Designing a minibinder against the strand and loops around a lone glutamate in an aldolase

Among the target residues at this site, only one carries an acidic side chain: a glutamate on a strand, with an arginine on a neighbouring strand and another on a nearby loop. Most of the rest is greasy or neutral, with leucines, prolines, a methionine and a histidine. The target is 7,8-dihydroneopterin aldolase from Alphaproteobacteria, an enzyme of folate biosynthesis.

Target sequence: MAITRIFIRNLELLARIGIHGHEQGMPQPVRINVDLEAEASPRQDSVEEVVDYETIANGIRDIIADGHINLAETLAERIAAKCLADARVSKARIRVEKLHALQGAEAAGVEIERP

The binder is a small helical protein of 89 residues, and its first two helices make the contacts.

Starting binder sequence: SNLEKMEEAMKIAEFAIKRLAKLIKRGVSKESPKRIARLFAVHLRKNLTYEMAEELLEKAKGNDLAKEAAEILVEEFEKVKEEMKEENQ

The glutamate is Glu12. In the starting model, the binder's Arg35, on helix 2, forms a salt bridge with it, while Leu39 covers Glu12, Leu14 and Pro29. Next to Leu39, Phe40 sits against the target's Leu14. On helix 1, the binder's Glu8 pairs with the target's Arg16, Ile12 meets Pro27, Phe15 meets Met26, and Arg19 reaches Gln28, Pro29 and Leu99. Further along, Leu23 and Arg26 touch His100.

Both the structures and the verdicts on binding below come from computation; nothing here has been measured. Each mutant is compared with the incumbent, the best design so far, and replaces it only if it is predicted to do better.

The first mutant is R26W, at the end of helix 1. Predicted binding is essentially unchanged, so the starting design stays the incumbent. Arg26 hydrogen-bonds to the target's His100; Trp26 gives that up and lies against Leu102 and Gln103 instead. The new aromatic surface may simply offset the lost polar contact.

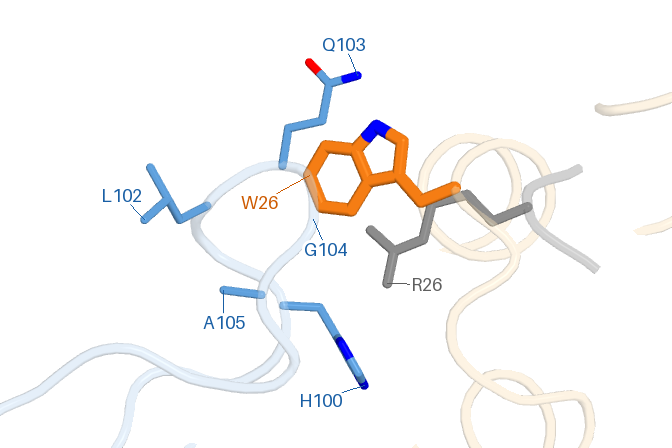
R26W, with the old side chain in gray, the new one in orange and the target's residues, including His100, Leu102 and Gln103, in blue. Here and below, any dashes link polar atoms that lie close in one sampled model; a bond that most other predictions lack is treated as absent in the text.

Next comes L39W, in the middle of helix 2. Predicted binding is much weaker, and the incumbent stands. Leu39 nestles against the target's Glu12, Leu14 and Pro29, whereas the model finds no reliable placement for the mutant. Tryptophan is far bulkier than leucine, and there is probably no room for it here.

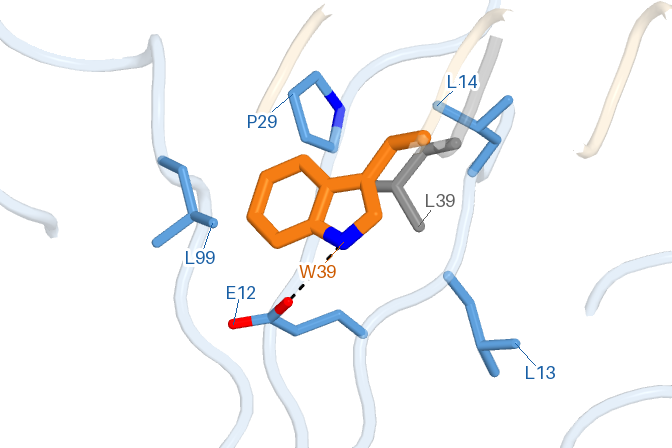
L39W, shown with the target's Glu12, Leu14 and Pro29.

On helix 1, I12L replaces one greasy side chain with another of the same size. Predicted binding is weaker, and the incumbent is kept. Both residues rest against the target's Pro27, but the salt bridge between the binder's Glu8 and the target's Arg16 disappears from the model. As size and greasiness barely change, the likely issue is shape: isoleucine branches closer to the backbone than leucine does.

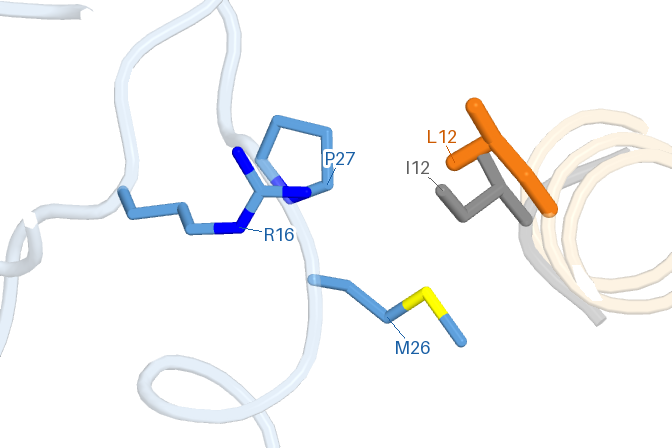
I12L, shown with the target's Arg16, Met26 and Pro27.

F15S trims an aromatic ring on helix 1 to a small polar group. Predicted binding hardly moves, and the incumbent remains. Phe15 covers the target's Met26, which Ser15 scarcely reaches. The binder's Arg19 also loses its hydrogen bonds to Gln28 and to the backbone of Leu99, while Ser32 gains one to His100. So many lost contacts would suggest a penalty, and the model does not explain why none appears.

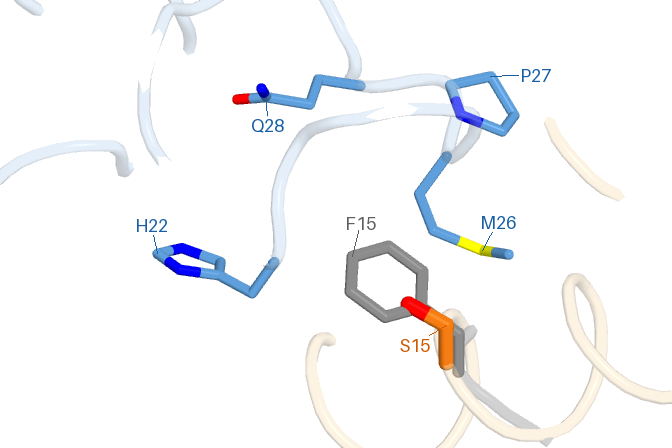
F15S, shown with the target's Met26, Pro27 and Gln28.

The same position is changed again in F15H. Predicted binding is level with the incumbent, which is not replaced. His15 still lies against the target's Met26, much as Phe15 does, and the binder's Arg26 picks up a hydrogen bond to the backbone of Ala105. Histidine is also a flat aromatic ring, which may be why it substitutes without much effect.

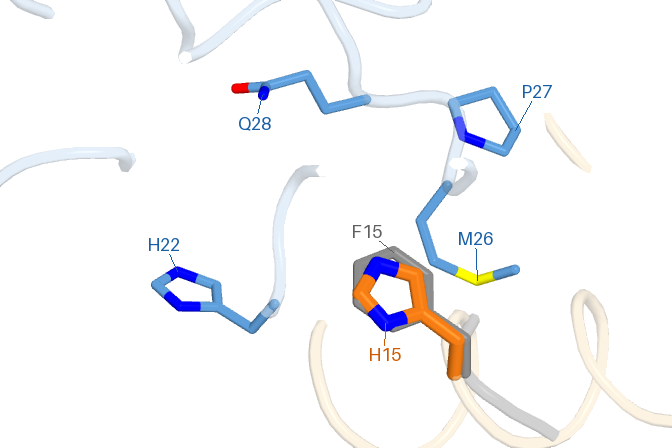
F15H, shown with the target's Met26, Pro27 and Gln28.

R26M returns to the end of helix 1. Predicted binding is again about equal, and the incumbent stays. Arg26's hydrogen bond to the target's His100 is lost, and Met26 makes only slight contact with Gly104. It seems that this hydrogen bond contributes little in the starting design.

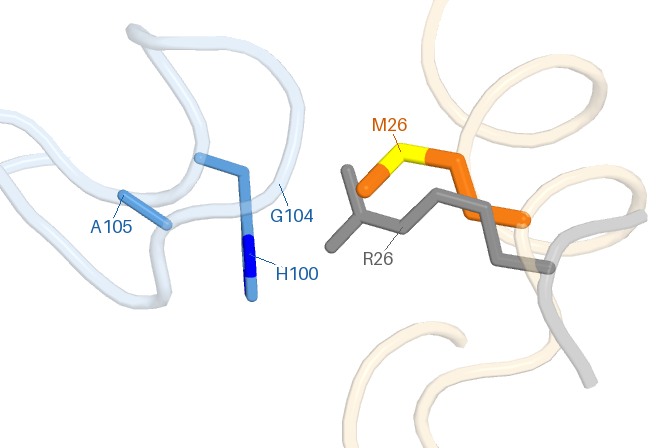
R26M, shown with the target's His100, Gly104 and Ala105.

F40Q, on helix 2, puts a polar amide where an aromatic ring had been. Predicted binding is much weaker, and the incumbent holds. Phe40 sits against the target's Leu14; with Gln40 the model no longer settles on a trustworthy arrangement. A polar side chain is probably a poor partner for a greasy leucine.

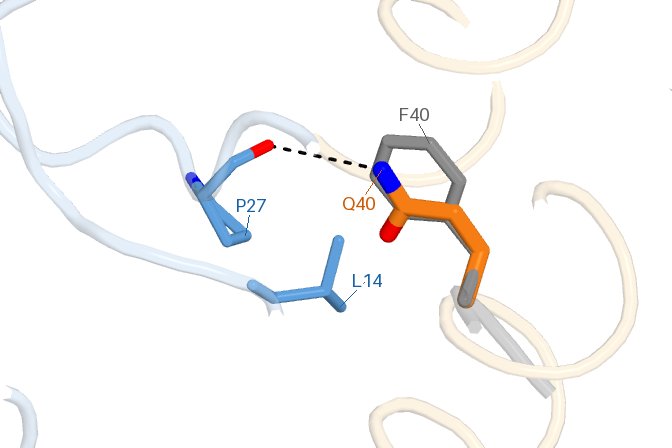
F40Q, shown with the target's Leu14 and Pro27.

F40Y keeps the ring at that position and adds a hydroxyl. Predicted binding is stronger, so this mutant becomes the incumbent. Tyr40 still covers the target's Leu14, now touches Pro27 too, and its side chain hydrogen-bonds to the backbone of Pro27. The binder's Ile12 also gains contact with Met26. Tyrosine plausibly suits the spot because it combines a greasy face with a polar tip.

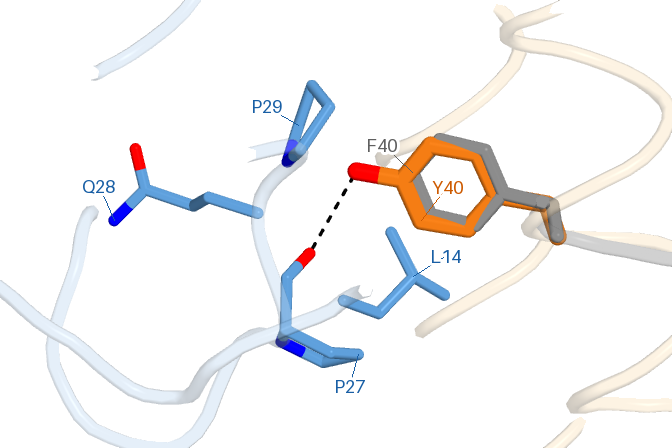
F40Y, shown with the target's Leu14, Pro27, Gln28 and Pro29.

With Tyr40 in place, K11V swaps a charged side chain on helix 1 for a small greasy one. Predicted binding is about the same, and the incumbent is retained. Lys11 only grazes the target's Met26, while Val11 sits firmly against it, and the binder's Leu39 adds a contact with Leu13. The extra greasy contact apparently buys little, perhaps because valine is small.

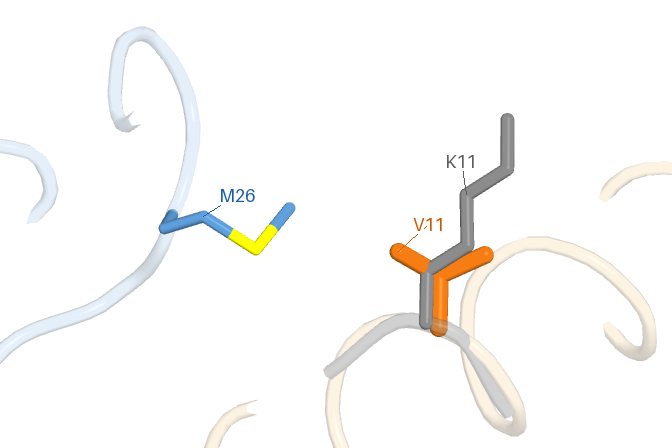
K11V, shown with the target's Met26.

I12L is now tried in the Tyr40 background. Predicted binding is weaker, and the incumbent stays. Ile12 touches both Met26 and Pro27 of the target; Leu12 keeps only Pro27, and the pairing of the binder's Glu8 with Arg16 is lost once more. The same inference about side-chain shape fits.

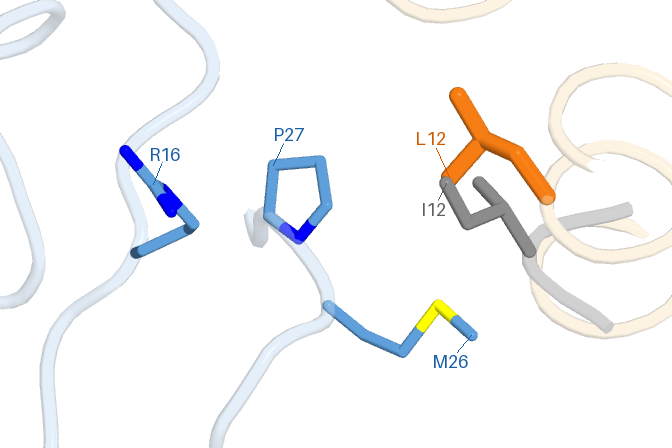
I12L in the Tyr40 background, shown with the target's Arg16, Met26 and Pro27.

R35D reverses a charge on helix 2. Predicted binding is weaker, leaving the incumbent in place. Arg35 forms a salt bridge with the target's Glu12, although it also lies near the similarly charged Arg31. Asp35 has no lasting contact with the target, as might be expected when one acid faces another.

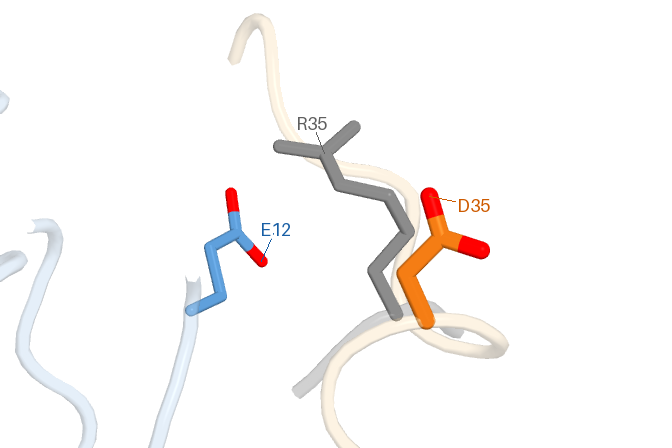
R35D, shown with the target's Glu12.

R26W comes round again, this time alongside Tyr40. Predicted binding is stronger, and the mutant takes over as incumbent. In this background Arg26 rests on the target's Gln103 and no longer hydrogen-bonds to His100; Trp26 covers Leu102 as well as Gln103. The binder's Ile12 loses its touch on Met26. A broad aromatic surface probably suits this loop better than a charged chain, and here there is no hydrogen bond to give up.

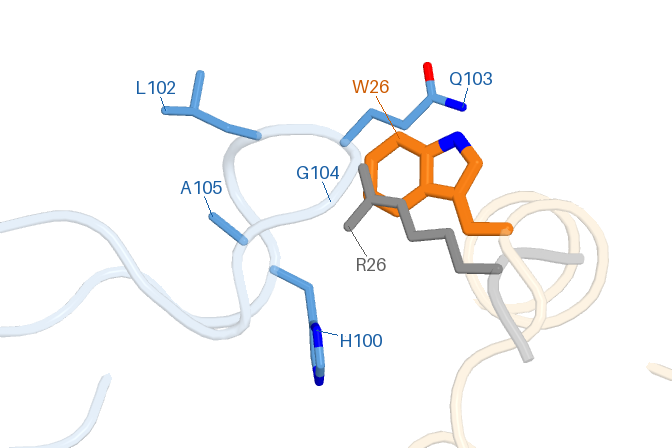
R26W in the Tyr40 background, shown with the target's His100, Leu102 and Gln103.

R35E tests the longer acid at position 35. Predicted binding is weaker, and the incumbent is unchanged. As with aspartate, the salt bridge to the target's Glu12 goes and no steady contact replaces it. Repulsion between two negative charges accounts for both mutants, and the nearby Arg31 does not appear to make up for it.

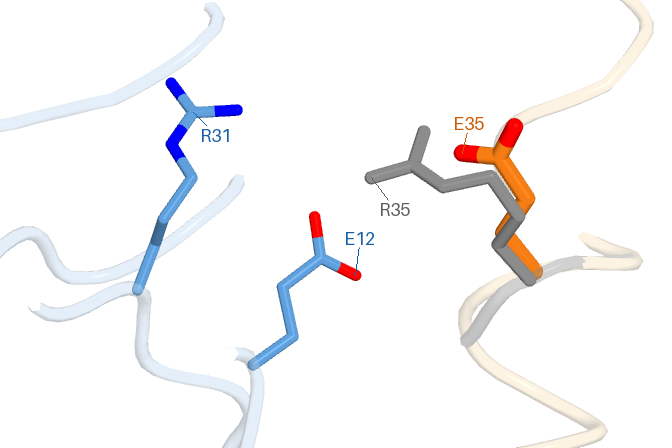
R35E, shown with the target's Glu12 and Arg31.

H43Y enlarges an aromatic side chain on helix 2. Predicted binding is roughly unchanged, and the incumbent carries on. His43 lies against the target's Leu14, and Tyr43 does so while also reaching Pro27. Since Tyr40 already covers Pro27, the added contact may be largely redundant.

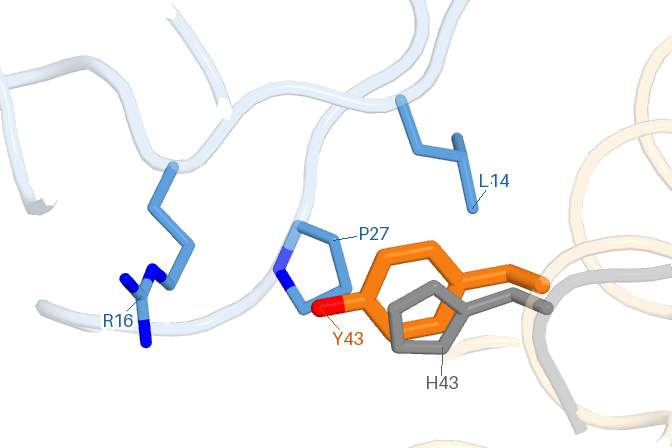
H43Y, shown with the target's Leu14, Arg16 and Pro27.

I12L appears once more, now with Tyr40 and Trp26 both present. Predicted binding is weaker, and the incumbent stays. Leucine and isoleucine alike rest on the target's Pro27, and this time no other contact is lost. The Glu8 salt bridge therefore cannot be the whole story, which leaves side-chain shape as the simplest guess.

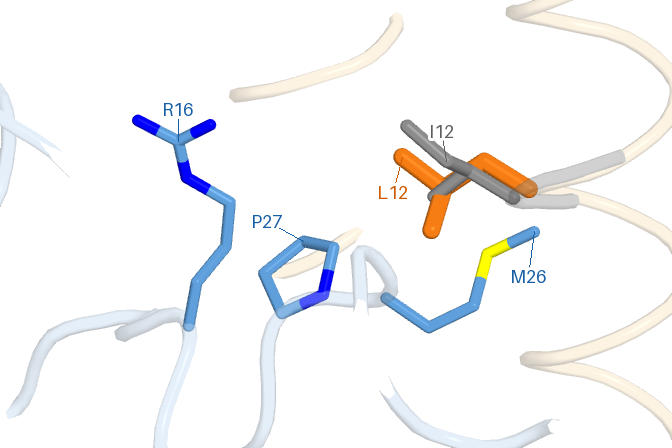
I12L in the Tyr40 and Trp26 background, shown with the target's Arg16, Met26 and Pro27.

F15L exchanges the ring on helix 1 for a smaller greasy chain. Predicted binding is weaker, and the incumbent is kept. Phe15 now spans the target's Met26 and Gln28, but Leu15 holds only Met26. The binder's Arg19 loses its hydrogen bond to the backbone of Leu99, while Val28 gains contact with His100. Lost aromatic surface is a tempting reason, yet serine cost nothing in the starting design, so the cause stays open.

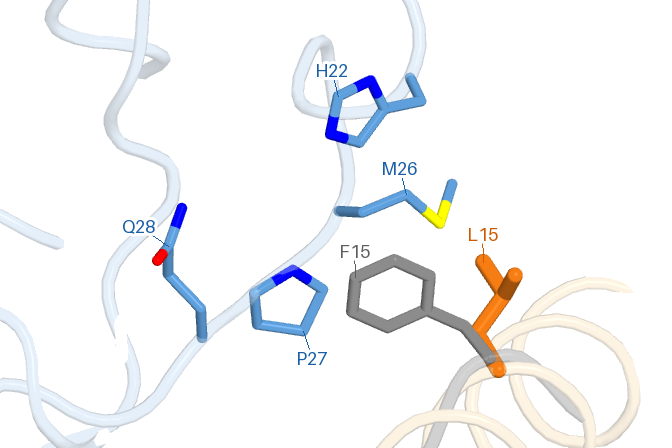
F15L, shown with the target's Met26, Pro27 and Gln28.

R19F, also on helix 1, trades a charged side chain for an aromatic one. Predicted binding is stronger, and this mutant becomes the incumbent. Arg19 hydrogen-bonds to the target's Gln28 and to the backbone of Leu99 while lying along Pro29; Phe19 keeps only Pro29. A greasy ring against proline seems to be worth more here than the two hydrogen bonds.

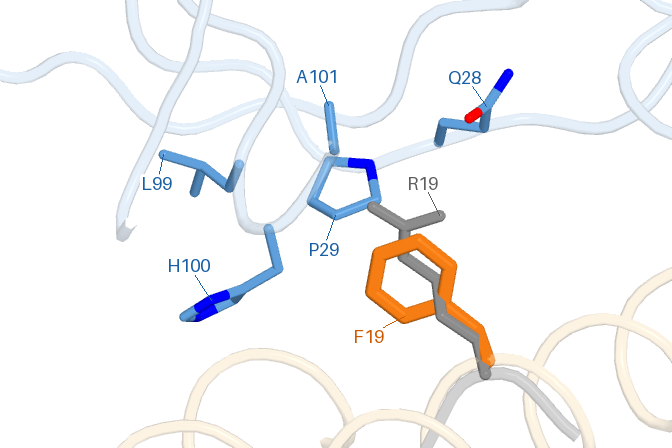
R19F, shown with the target's Gln28, Pro29 and Leu99.

K25E flips a charge near the end of helix 1. Predicted binding is about even, so the incumbent remains. Neither Lys25 nor Glu25 has a steady contact with the target, which fits the small effect.

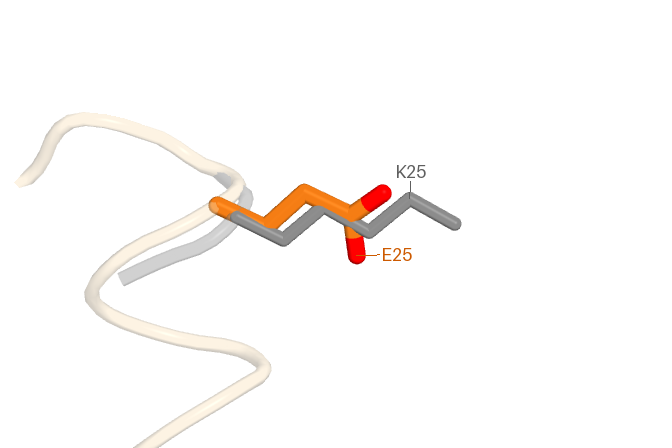
K25E, with no target residue close enough to be drawn.

The best design overall is therefore the starting binder with R19F + R26W + F40Y, and its predicted binding is much stronger than the start's.

Final binder sequence: SNLEKMEEAMKIAEFAIKFLAKLIKWGVSKESPKRIARLYAVHLRKNLTYEMAEELLEKAKGNDLAKEAAEILVEEFEKVKEEMKEENQ

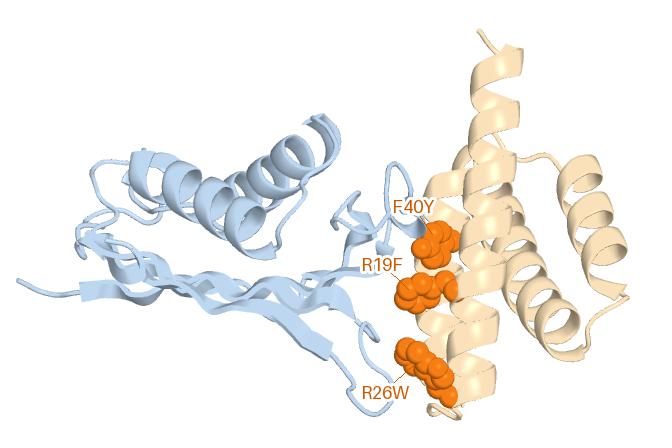
The whole final complex, with the target in pale blue, the binder in pale orange and the side chains that differ from the start as orange spheres.

What does this target want from a binder? The predictions favor a greasy, aromatic-rich surface with a positive charge placed to meet Glu12. Position 35 should stay basic, since both acids weaken predicted binding. Position 40 needs an aromatic ring, ideally tyrosine, which covers Leu14 and Pro27 and bonds to the latter's backbone; glutamine is to be avoided. Position 39 favors leucine over tryptophan, the only alternative tried.

Along helix 1, position 12 prefers isoleucine to leucine in all three backgrounds tested. Phenylalanine at 19 suits Pro29, and tryptophan at 26 suits Leu102 and Gln103, though its benefit appears only once Tyr40 is present. Position 15 is less clear: serine and histidine are neutral in the starting design, while leucine is worse in a later one, so keeping phenylalanine is the cautious choice. Positions 11, 25 and 43 tolerate the single change tried at each. The contacts of Glu8 with Arg16, and of Leu23 and Ser32 with His100, persist in the final model, but no replacement tests them directly.